Fitting a helical minibinder to the strands of YqfC

Exposed β-strands pose a mixed chemical problem: a binder displaces water from polar backbone groups while meeting oily, aromatic and charged side chains. Here the strands and neighbouring loops belong to sporulation protein YqfC from Sulfobacillus thermosulfidooxidans, and the binder has 66 residues. All structures and outcomes below are computed, plausible but untested by experiment.

Target sequence: MKRGKNLTRVAQWLEIPPEVLVNVPRIEVVGHLQFRVENHRGLQKYGPEHIVLRLAEGYLVVRGKDLVIGWIDRGEILVTGQVHSLVFQEGQR

Starting binder: MPSLEESLAEVRAQLAEFREMFEGFMDYVDEHPEELSEEEVEEQLDGFYDMWNELMRRYRAYLRQQ

Predicted starting complex, target first:
């Protein structure tokens, strides 16, 4: 009885609903050589100097040089090249 | 029979044509947000992703032969 209630309290103490974690983009950057994004909502635009990804909220704008999409699917993208900046933006023009 | 140089040029052209087609589709989605559901857009994007991944696989294979 006590153990079941403690698990519920731990989840509330963490203050993060589990479903939020599956919708949050996770970004891994290895120096200026590559980046990987998980939980994106689709490729919006790409080219050698910029990549724009849709997110659950807003967009991720990546600027760089010689950017190449090495792999992409519904939930993951891997990009190689010289990464200069990654910026979260609310709207895309 | 195509040379390695000709095969690389062909894949580069295919990647450029794919980029143009992708950009046109995304422009259409942006200009007509009521025409396609999110699921319909995701299905089309899955097709683009599969094609891109295959083109990149071929491109890298040719580059290793240089």

At the start, the binder's first helix lies against target L43, Q44 and Y46, and its second mainly against target V68 through R74. Each round mutates the parent, meaning the best binder so far. Target residues are always labelled as such; all others are the binder's.

1. Q: Does the E23→N, E42→L variant show enhanced predicted affinity over the parent? A: Yes, enhanced. On the first helix, E23 only grazes target Y46, whereas N23 hydrogen-bonds to its backbone. On the second, L42 gives up a salt bridge to target R74. The new bond may outweigh that loss, though neither mutation is tested alone. Both carry forward.

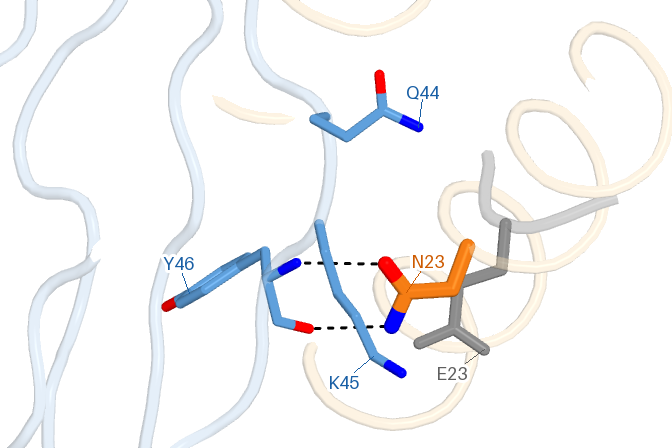
E23→N near target Q44, K45 and Y46, with the old side chain gray, the new one orange and target residues blue. Each close-up shows one of several predicted models, with close polar atoms joined by dashes; the text counts only contacts that most of the models share.

2. Q: Is M26→Q, L42→H, M56→H a neutral change for predicted binding? A: No, it is highly detrimental. Q26 keeps methionine's contact with target Q44 and adds hydrogen bonds to target R54 and the target L43 backbone. H42 meets target R74, and H56 still touches target V68. However, R60 loses its bond to the target G70 backbone, and the added polar contacts may not repay the cost of shedding water. The parent stays.

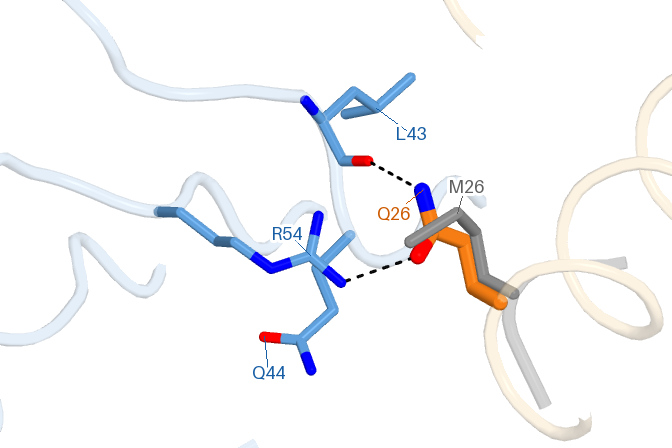
M26→Q near target L43, Q44 and R54.

3. Q: Is the R19→K, N23→Y, M51→L variant expected to keep, gain or lose binding? A: Likely to lose a great deal. No reliable pose emerges, so new contacts cannot be read. In the parent, R19 rests on target Y46 and P48 and N23 bonds to the target backbone, while M51 has no steady contact. The first two mutations are therefore the likelier culprits.

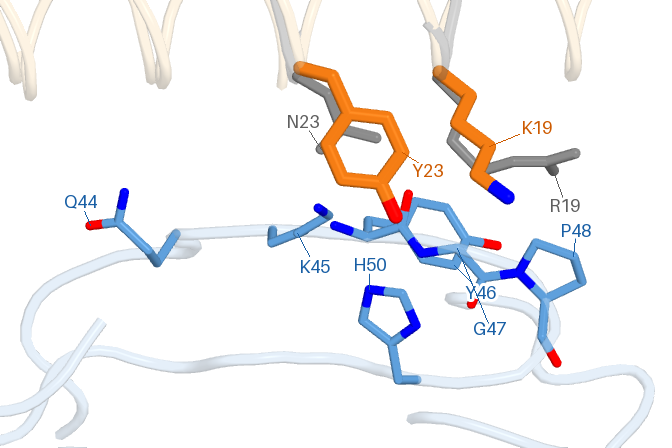
N23→Y and R19→K overlaid on the parent's pose, near target K45, Y46 and P48.

4. Q: Is the predicted effect of F22→Y, N23→M, E43→K enhancing, neutral or detrimental? A: Strongly detrimental. Y22 keeps the contact with target L43 and adds a bond to its backbone, but Y49 loses its own bond there. M23 leans on target K45 and cannot replace the amide's bond to target Y46. Position 43 remains marginal. The gain at 22 seems not to offset the lost bonds.

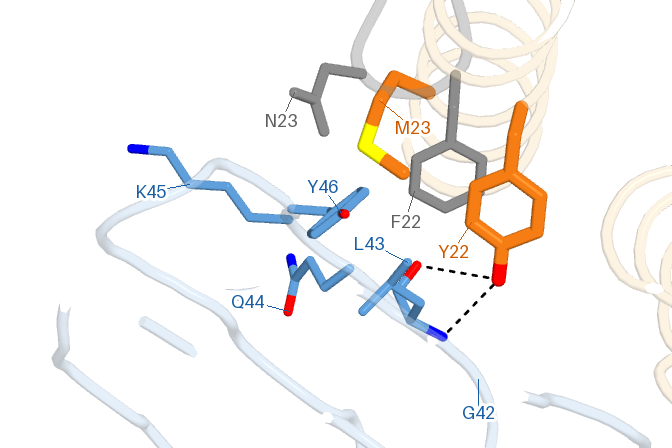
N23→M and F22→Y near target L43, K45 and Y46.

5. Q: Does R19→I, D30→E, L42→E enhance predicted affinity? A: No, it is greatly diminished, and no dependable pose is found. Isoleucine lacks the reach of R19 over target Y46 and P48, and a longer acid could disturb the bonds from D30 to target Q44, R54 and R93. E42 restores the starting residue near target R74. Blame cannot be assigned.

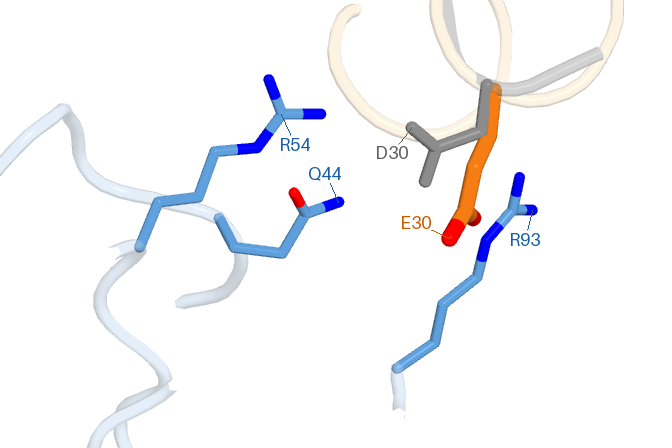
D30→E overlaid on the parent's pose, near target Q44, R54 and R93.

6. Q: Is W52→F, N53→F, M56→T neutral for modelled binding? A: No, it is very damaging, leaving no trustworthy pose. In the parent, these second-helix side chains cover target Y46, V68, I69 and W71, and W52 and N53 bond to the backbone of target I69 and I72 respectively. Phenylalanine can make neither bond, which may contribute.

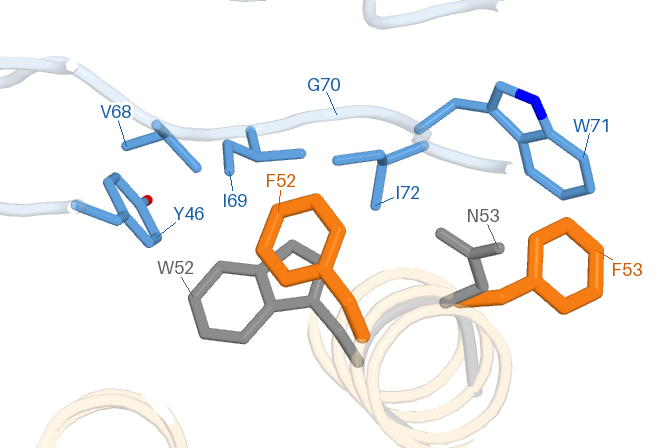
W52→F and N53→F overlaid on the parent's pose, near target Y46, I69, W71 and I72.

7. Q: Should we expect D30→E, L45→Q to keep, gain or lose binding? A: Likely to gain. L45 scarcely reaches target L43, but Q45 hydrogen-bonds to its backbone, and Y49 now nestles against that residue too. E30 gives up the salt bridges to target R54 and R93 and only brushes target Q44. As in round 1, a backbone bond plausibly outweighs exposed charge pairs. Both mutations join the parent.

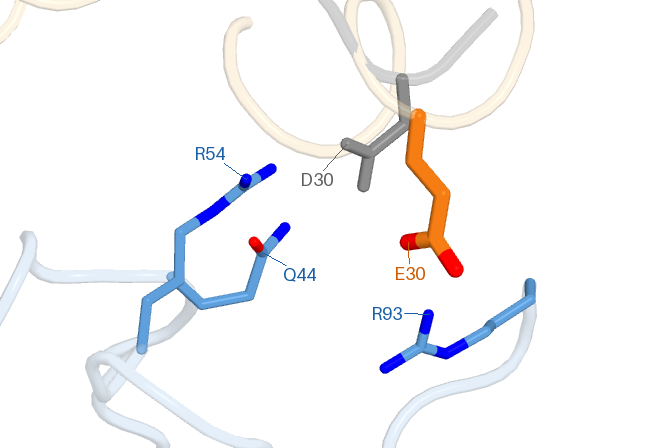
D30→E near target Q44, R54 and R93.

8. Q: How is R19→Y, W52→F classified for predicted affinity? A: Detrimental, by a wide margin. Y19 hydrogen-bonds to target Y46 but lacks arginine's contact with target P48. F52 still touches target I69, yet loses both the bond to its backbone and the contact with target Y46. Poorer coverage around that tyrosine may be the cost.

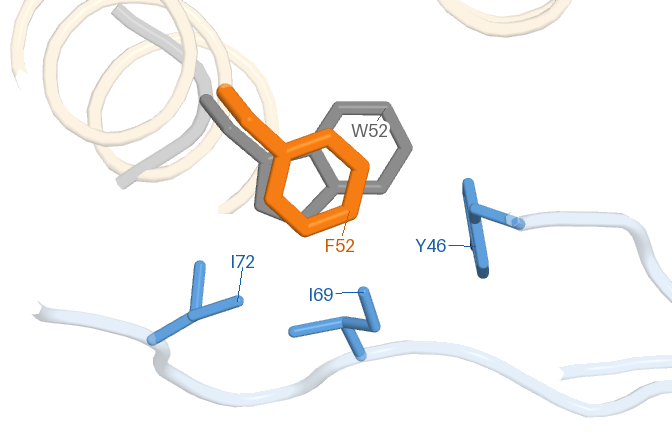
W52→F near target Y46, I69 and I72.

9. Q: Does S7→N, L15→H, W52→L show enhanced computed affinity? A: Yes, enhanced. L15 has no lasting contact, whereas H15 hydrogen-bonds to target Y46 and touches it and target V68. L52 forfeits tryptophan's backbone bond but, unlike F52, keeps contact with both target Y46 and I69. F18 and R19 gain contacts with target Y46 and G47 respectively, while M56 leaves target V68. The smaller leucine may make room for histidine. Position 7 stays off the interface, and all three carry forward.

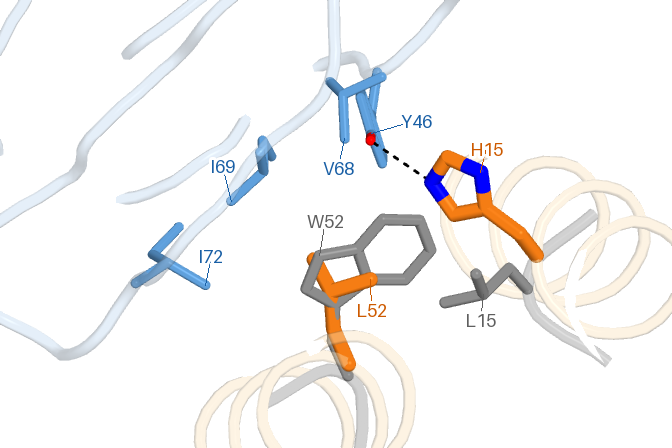
W52→L and L15→H near target Y46, V68 and I69.

10. Q: Is N23→L, R60→L neutral as far as predicted binding goes? A: No, it is severely detrimental. L23 touches target K45 in place of bonding to the target Y46 backbone, and L60 loses the bond to the target G70 backbone. R19 picks up a backbone bond to target Y46, but H15 and F18 shed contacts. Removing a polar anchor from each helix probably loosens the fit.

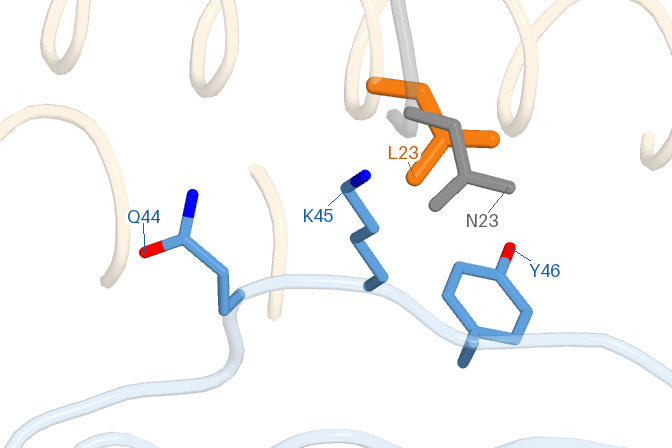
N23→L near target Q44, K45 and Y46.

11. Q: Is F18→L, R19→E, Y49→W expected to keep, gain or lose binding? A: Likely to lose. L18 falls short of target Y46, and E19 keeps that contact but loses target G47 and P48. W49 spreads to target H40, G42 and R74 while giving up the bond to the target L43 backbone. Its broader reach apparently does not make up for these losses.

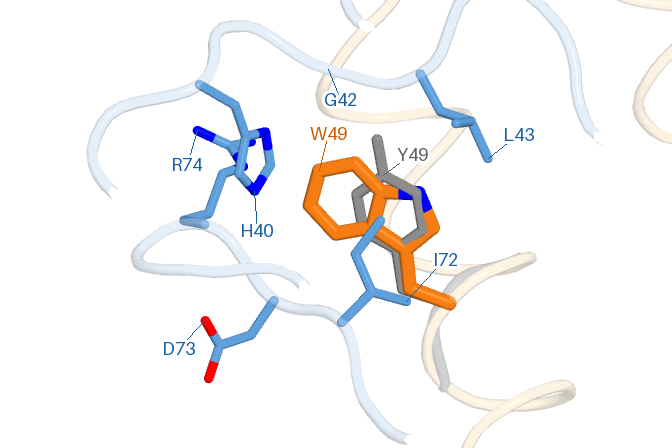
Y49→W near target H40, G42, L43, I72, D73 and R74.

12. Q: Is H15→W, E30→D predicted to be enhancing, neutral or detrimental? A: Markedly detrimental. W15 touches target V68 but loses histidine's hydrogen bond and packing with target Y46. D30 recovers its bond to target Q44 and salt bridge to target R54, without rescuing the design. The larger ring may fit poorly beside the tyrosine.

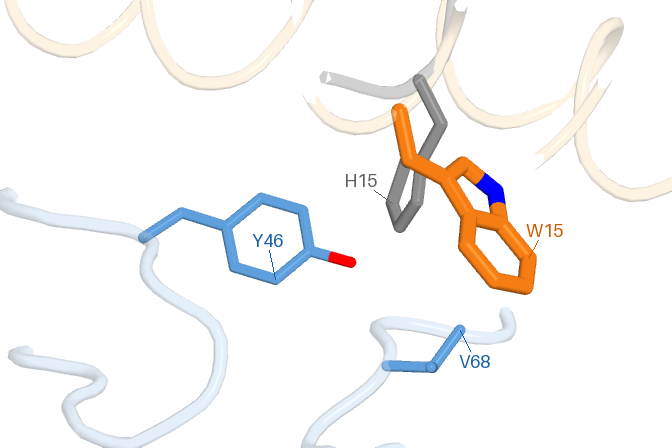
H15→W near target Y46 and V68.

13. Q: Does H15→W, F22→K, N23→R improve on the parent's predicted affinity? A: No, it is sharply diminished, with no credible pose. The mutations replace two hydrogen-bond partners of target Y46 and put a charge where F22 meets oily target L43. Any of them could be responsible.

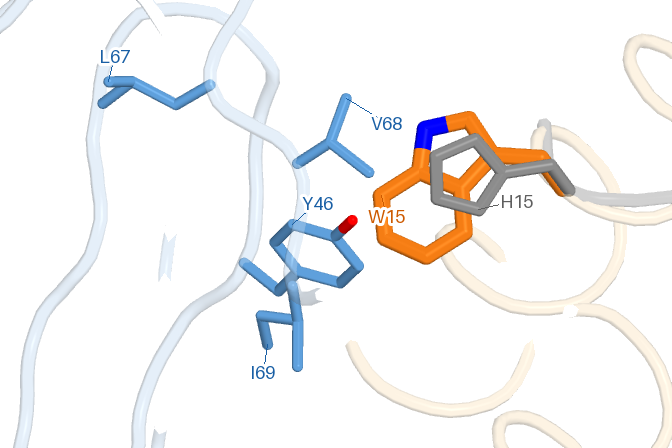
H15→W overlaid on the parent's pose, near target Y46, V68 and I69.

14. Q: Is N23→L, E30→M, E43→W neutral for computed binding? A: No, it is heavily detrimental. L23 again exchanges the backbone bond for contact with target K45, and R19 again takes up that bond, here leaving target G47 and P48. M30 settles against target Q44, while W43 stays peripheral. The pattern shared with round 10 points toward position 23.

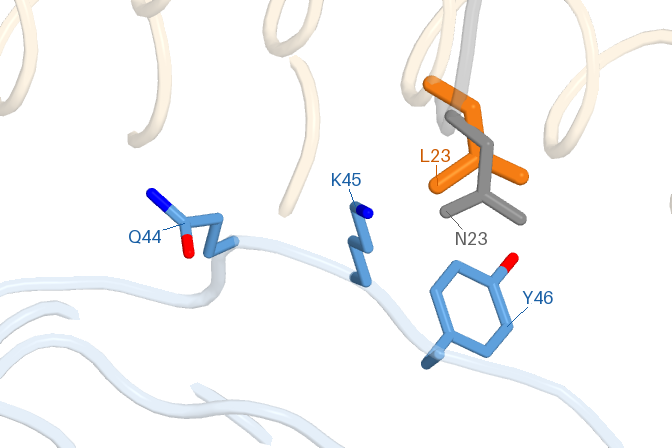
N23→L beside target Q44, K45 and Y46.

15. Q: Would N23→E, E30→D be expected to keep, gain or lose binding? A: Likely to lose. Both restore starting residues. D30 bonds to target Q44, but E23 makes only faint contact with target Y46. A carboxylate cannot donate a hydrogen bond as an amide can, which may explain the drop.

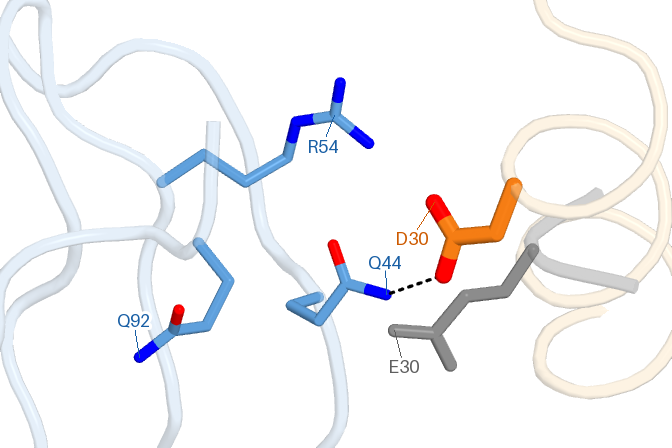
E30→D near target Q44, R54 and Q92.

16. Q: How should the predicted effect of M26→L, E30→K be classified? A: Detrimental. L26 touches target Q44 as methionine does, and K30 loses an already faint contact, so the contacts explain little. Repulsion between lysine and nearby target R54 and R93 is one possibility.

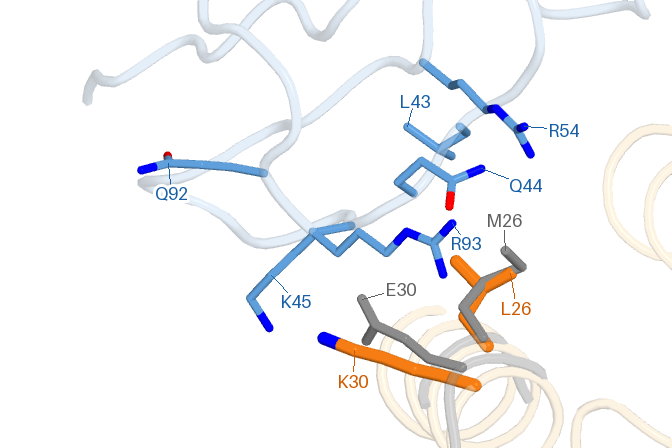
M26→L and E30→K near target Q44, R54 and R93.

17. Q: Does M26→N, M56→K show enhanced modelled affinity? A: No, it is much diminished. N26 trades packing on target Q44 for bonds to the backbone of target L43 and Q44. K56 reaches target G70, which M56 only skims, and H15 loses target V68. As in round 2, polar replacements for these methionines fare badly, so extra backbone bonds alone seem insufficient.

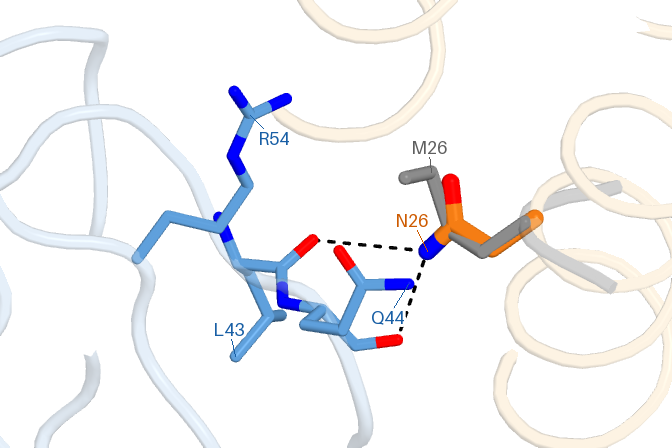
M26→N near target L43, Q44 and R54.

The best design is the round 9 variant, carrying S7→N, L15→H, E23→N, D30→E, E42→L, L45→Q and W52→L. Its modelled interface is confident, and it is predicted to bind far better than the start.

Final binder: MPSLEENLAEVRAQHAEFREMFNGFMDYVEEHPEELSEEEVLEQQDGFYDMLNELMRRYRAYLRQQ

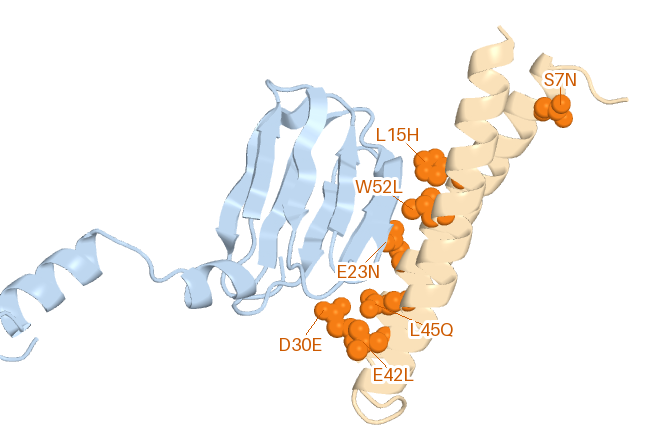
The final complex, with the target pale blue, the binder pale orange and side chains that differ from the start as orange spheres.

What does this target want? The predictions favor polar side chains placed to meet its backbone: N23 at target Y46, Q45 and Y49 at target L43, N53 at target I72, and R60 at target G70. They favor surrounding the ring of target Y46 with a compact hydrogen-bonding H15, aromatic F18, long R19 and aliphatic L52. Nonpolar F22 and M26 cover target L43 and Q44, and D46 supplies a salt bridge to target R74, while the salt bridges from positions 30 and 42 appear dispensable.

The predictions argue against replacing N23 or R19, and against tryptophan at 15, phenylalanine at 52, or polar residues at 26 and 56. Because every mutation arrives in company, these preferences remain inferences, best supported at position 23, where varied replacements all accompany weaker predicted binding.